The binder covers a mostly helical surface of a RelE/StbE family addiction module toxin from Veillonella, where hydrophobic side chains from two helices and an adjacent strand are bordered by lysines. All structures and effects on binding described here are computed, not measured.

Target sequence: MRYTIILTPTAKSDIVNLKLSLKQRFIDTAFIQKELSQIYQKICSLSIFPERYPIVDSKEKYRKLSYKKYLILYKVIGNYIYIFYIRPSRMNILQELQDK

Starting binder: EHYVSAAELWLFVLILSVAASPKSEKRITSIALNYFENNNGFVTLKEALKLIKEEIEKAKKEEAAAQ

Computed backbone of the complex, before any changes:
Amino acid sequence: MRYTIILTPTAKSDIVNLKLSLKQRFIDTAFIQKELSQIYQKICSLSIFPERYPIVDSKEKYRKLSYKKYLILYKVIGNYIYIFYIRPSRMNILQELQDK
Amino acid sequence: EHYVSAAELWLFVLILSVAASPKSEKRITSIALNYFENNNGFVTLKEALKLIKEEIEKAKKEEAAAQ
Repeated sequence: MRYTIILTPTAKSDIVNLKLSLKQRFIDTAFIQKELSQIYQKICSLSIFPERYPIVDSKEKYRKLSYKKYLILYKVIGNYIYIFYIRPSRMNILQELQDK
Repeated sequence: EHYVSAAELWLFVLILSVAASPKSEKRITSIALNYFENNNGFVTLKEALKLIKEEIEKAKKEEAAAQ
């Protein structure tokens, strides 16, 4: 059974910002597309055993997928996988989500 | 034949339109998602890529002509 991936508005903003950041740092379009495609493939891999990654906060109960220098925060609700954040791991997103 | 979700289609547009402006990307996304909806969510990866690549090429020509 496969799950349906839902990108929340914040996740869409995060991946757009990542794309813009890569375009500022690199000229090679193929490299940028490959980098984004690897993240995309990792997100899609959640359709198989999506609960294999740990829940990492007590408040929202986000699950965390770590891939390269990125963190993907998501929830599994019924047959849906909601992607909430795609952030660099150096960013303290978990502390930010716990703060008011 | 892999069928795509709306999220997958949106990500394909974002990835394939790296060279396109944000305005063109938004238009291409809208066209692709409208096609997805009109086919009752039955769009293969092959069909999605064909549509997205055609719209990206059209957008590049329009941006070049505007400059």

The binder's first helix supplies most of the interface. Its Ala7, Trp10 and Leu11 meet target Leu7, while its Glu8, Leu11, Phe12 and Ile15 surround target Tyr40. Binder Leu14 and Val18 lie against target Lys19, which also forms a salt bridge with binder Glu25. This design is the first baseline, and any candidate that improves on the baseline replaces it.

## Candidate 1

E8D/S17M/A20L is predicted to bind worse, and its placement is uncertain. The shorter aspartate may miss the hydrogen bond from binder Glu8 to target Tyr40, although the two peripheral mutations could also contribute.

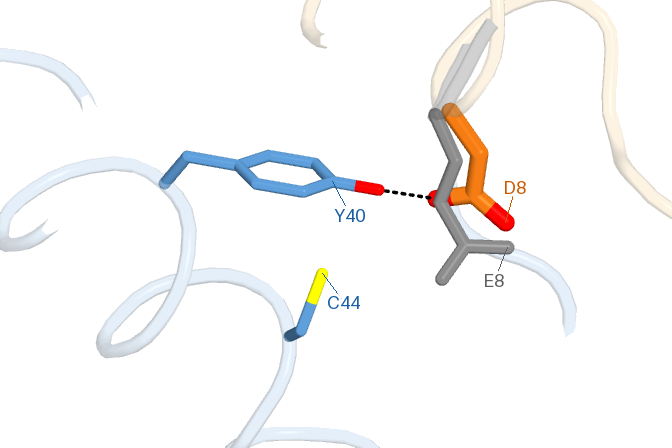
E8D beside target Tyr40 and Cys44, with the old side chain in gray, the new one in orange and target residues in blue. Here and below, any dashes link polar atoms that lie close in one sampled model; only those that persist from model to model count as bonds in the text.

## Candidate 2

S5Q/I15F/S17R ranks far worse and yields no reliable complex. Phenylalanine may fit poorly where binder Ile15 meets target Gln33, Leu36 and Tyr40, and arginine would bring positive charge near target Lys19.

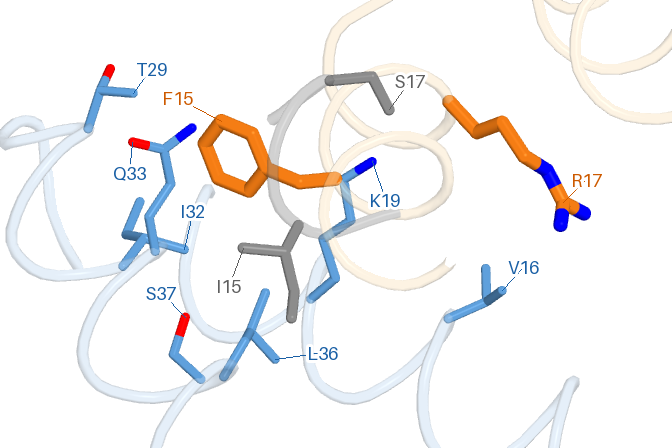
I15F and S17R overlaid on the baseline pose, near target Lys19, Gln33 and Leu36.

## Candidate 3

W10F is predicted to be neutral and is not retained. The smaller ring still contacts target Leu7, Lys12 and Ile15 but no longer Val16, and contacts elsewhere are both gained and lost. A single aromatic ring appears sufficient here.

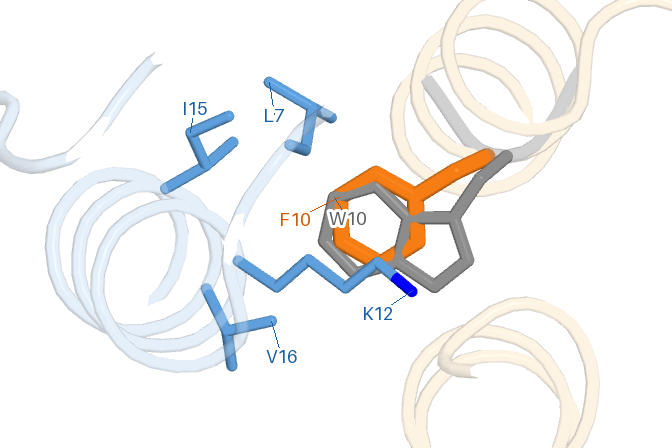
W10F among target Leu7, Lys12, Ile15 and Val16.

## Candidate 4

L14I is expected to reduce affinity. Binder Leu14 rests against target Ile15, Val16 and Lys19. Branching closer to the backbone may disturb that fit in this baseline, but the model is too uncertain to show how.

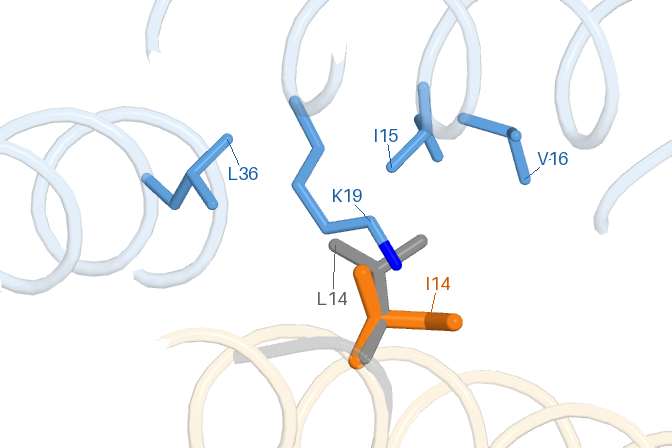
L14I near target Ile15, Val16, Lys19 and Leu36.

## Candidate 5

The calculation strongly disfavors I15F/S17D/V18W and cannot place the binder reliably. Binder Ile15 and Val18 both adjoin target Gln33, so two bulky rings may crowd this region. The aspartate's effect cannot be separated from theirs.

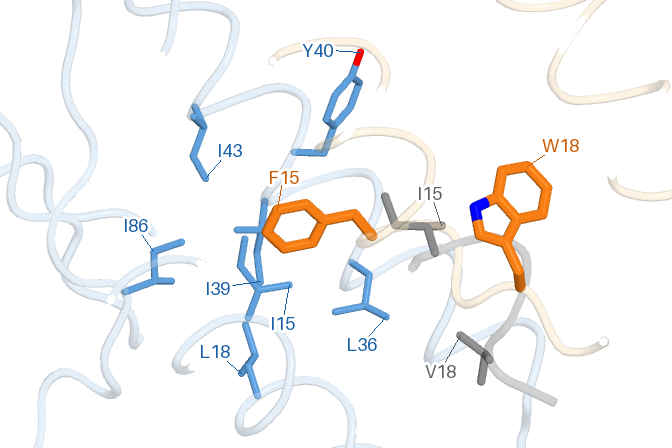
I15F and V18W with target residues including Leu36, Ile39 and Tyr40.

## Candidate 6

A7F/I15Y/V18N is predicted to bind far worse, with no dependable structure. Tyrosine may be too large for the site of binder Ile15, and asparagine is a polar replacement for a valine that touches target Ile32. The effect of A7F, beside target Leu7, is unresolved.

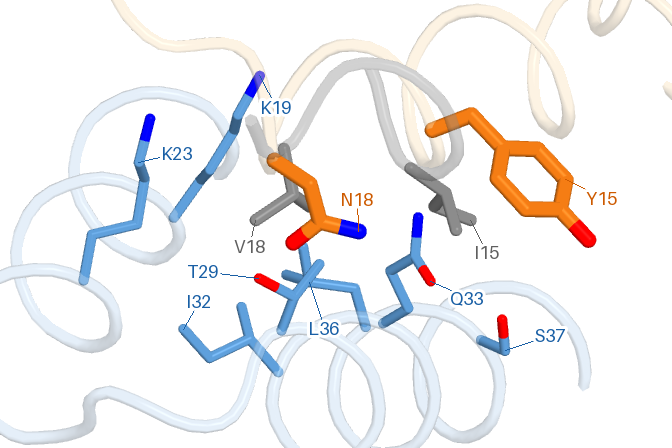
V18N and I15Y overlaid on the baseline pose, near target Thr29, Ile32, Gln33 and Leu36.

## Candidate 7

A7F/L11M/L33E is predicted to bind far better and becomes the baseline. Where binder Ala7 contacts only target Leu7, Phe7 also reaches target Ile5, Tyr40, Ile43 and Cys44. Binder Met11 keeps the leucine's partners, and Glu33, on the binder's second helix, grazes the oppositely charged target Lys12. Filling the hydrophobic pocket with a ring is a plausible source of the gain, though no mutation is tested alone.

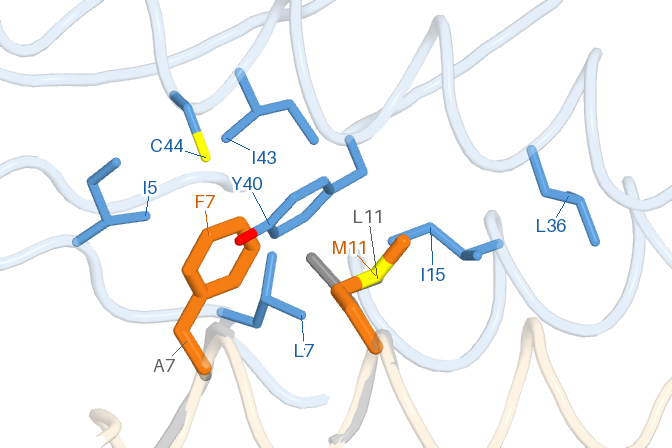
A7F and L11M with target Ile5, Leu7, Tyr40, Ile43 and Cys44.

## Candidate 8

W10Q/M11V/V18I ranks far worse, leaving the binding geometry undetermined. Glutamine removes the aromatic surface facing target Leu7 and Ile15, and valine may fall short of the methionine's contacts. V18I is chemically milder, but its share is unknown.

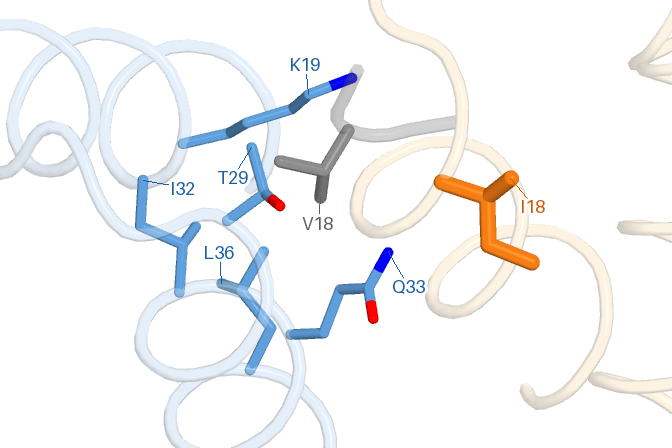
V18I beside target Lys19, Thr29, Ile32 and Gln33.

## Candidate 9

A20V is expected to enhance affinity and is carried forward. This binder loop residue keeps its backbone hydrogen bond to target Lys23 and adds no contact itself. Binder Ile15 and Val18 regain contact with target Tyr40 and Lys23, respectively, which suggests an indirect effect on how the binder sits.

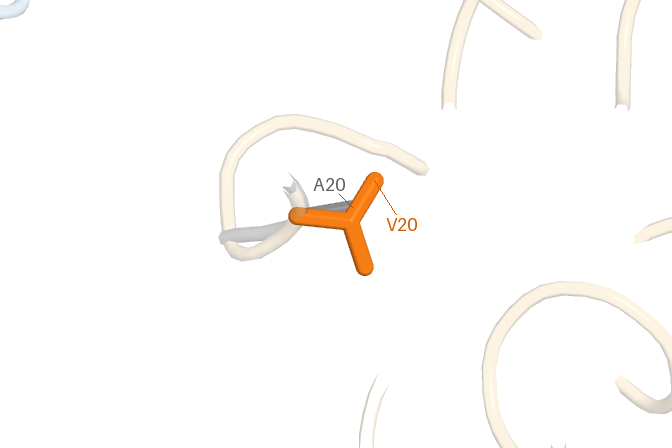
A20V, with no target residue close enough to be drawn.

## Candidate 10

F7M/M11I/L14F is predicted to be deleterious. Binder Met7 lacks the ring's contacts with target Ile43 and Cys44, and binder Ile11 loses target Leu7 and Ile15. Since binder Phe14 keeps the leucine's partners, thinner hydrophobic packing at the other two positions is the likelier cause.

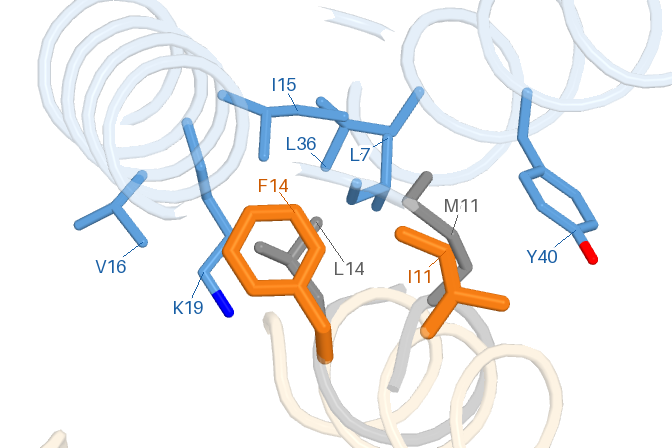
L14F and M11I with target Leu7, Ile15, Lys19 and Tyr40.

## Candidate 11

N40G leaves the ranking essentially unchanged, so the baseline stands. Neither residue at this binder loop position makes lasting contact with the target.

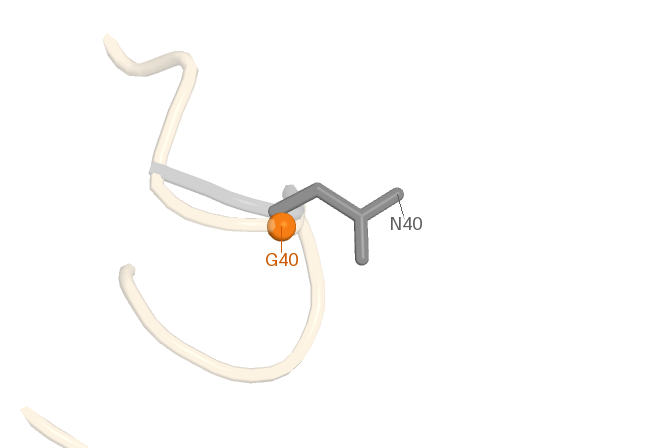
N40G, with no target residue within drawing range.

## Candidate 12

L14I/V18L/A19S is predicted to be neutral and is not adopted. Binder Ile14 loses the leucine's packing but keeps the backbone hydrogen bond to target Lys19. In the binder loop, Leu18 preserves the valine's contacts and Ser19 stays clear of the target. The contacts do not explain why the lost packing is tolerated.

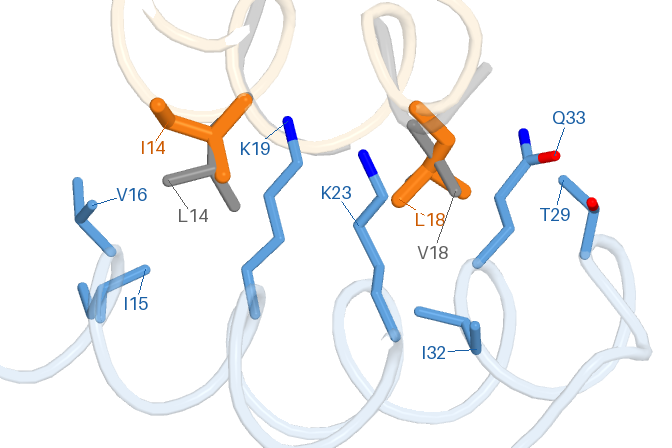
V18L and L14I near target Val16, Lys19, Lys23 and Ile32.

## Candidate 13

W10F/L14I/N40G is favored by the calculation and becomes the baseline. Binder Phe10 and Ile14 both give up target Val16 while holding target Ile15. Elsewhere, binder Ile15 reaches target Ser37, binder Pro22 meets target Leu20, and binder Ser17 gains a backbone hydrogen bond to target Lys19. Singly, on earlier baselines, these mutations rank about the same or worse, so the benefit seems to depend on their combination or context.

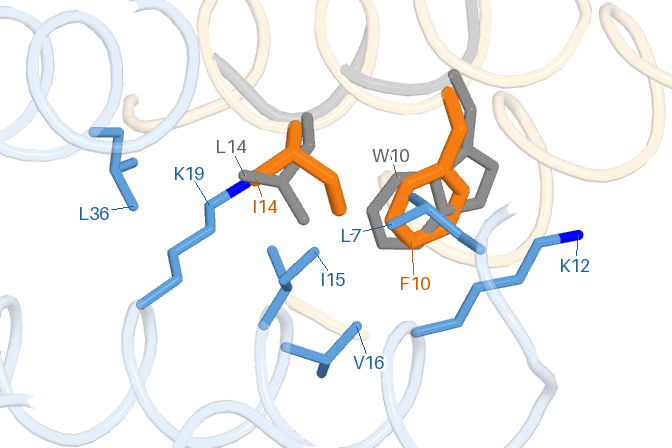
L14I and W10F with target Leu7, Lys12, Ile15 and Leu36.

## Candidate 14

F12W/I14R/V20W is expected to reduce affinity sharply, and no trustworthy complex emerges. Arginine would put a charge against hydrophobic target Ile15 and Leu36, while the tryptophans may add excess bulk near target Tyr40 and Lys23.

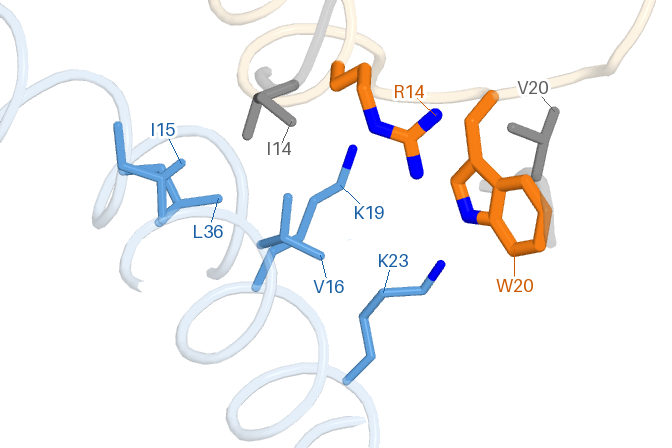
I14R and V20W near target Ile15, Lys19, Lys23 and Leu36.

## Candidate 15

A19G ranks about level with the baseline and is not kept. The loop glycine only brushes target Thr29, and binder Ser17 loses its backbone hydrogen bond to target Lys19, apparently at little cost.

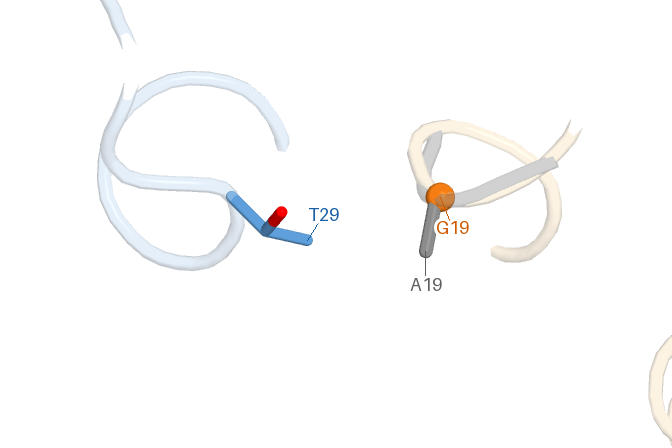
A19G beside target Thr29.

## Candidate 16

F10I/M11L/I15Q is predicted to be strongly deleterious. Binder Ile10 loses target Leu7 and Ile15, and binder Leu11 trades target Ile15 for Leu7. Binder Gln15 keeps the backbone hydrogen bond to target Gln33 but loses target Leu36 and Tyr40. Reduced coverage of the hydrophobic surface probably accounts for the decline.

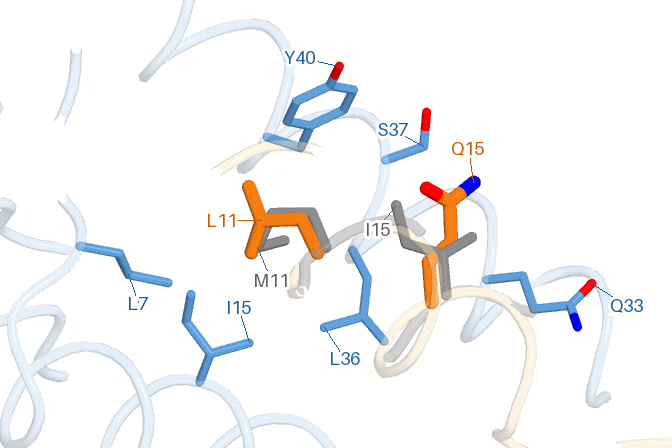
I15Q and M11L with target Leu7, Gln33, Leu36 and Tyr40.

## Preferences of the target surface

Candidate 13 is the best design overall and is predicted to bind far better than the start. It carries A7F/W10F/L11M/L14I/A20V/L33E/N40G.

Final binder: EHYVSAFELFMFVIILSVAVSPKSEKRITSIAENYFENNGGFVTLKEALKLIKEEIEKAKKEEAAAQ

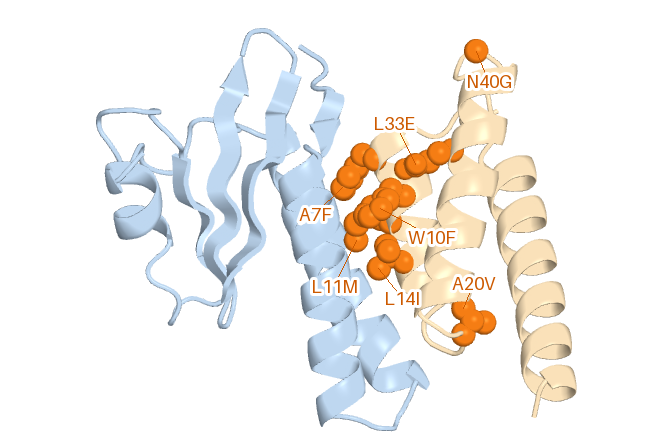
The final complex, with the target in pale blue, the binder in pale orange and side chains that differ from the start as orange spheres.

The predictions favor a continuous hydrophobic face at binder positions 7, 10, 11, 14, 15 and 18. Phenylalanine at 7 reaches the pocket around target Ile43 and Cys44, and either phenylalanine or tryptophan serves at 10. The best design has methionine at 11 and isoleucine at 15. Valine or leucine appears acceptable at 18, while the choice of leucine or isoleucine at 14 depends on context. At the rim, valine is favored over alanine at binder position 20, the binder's backbone forms hydrogen bonds with target Lys19 and Lys23, and binder Glu25 and Glu33 pair with target Lys19 and Lys12, respectively.

The predictions disfavor candidates with polar or charged side chains at binder positions 10, 14, 15 or 18, or aromatic ones at 15 or 18, although each of these warnings rests on combined mutations.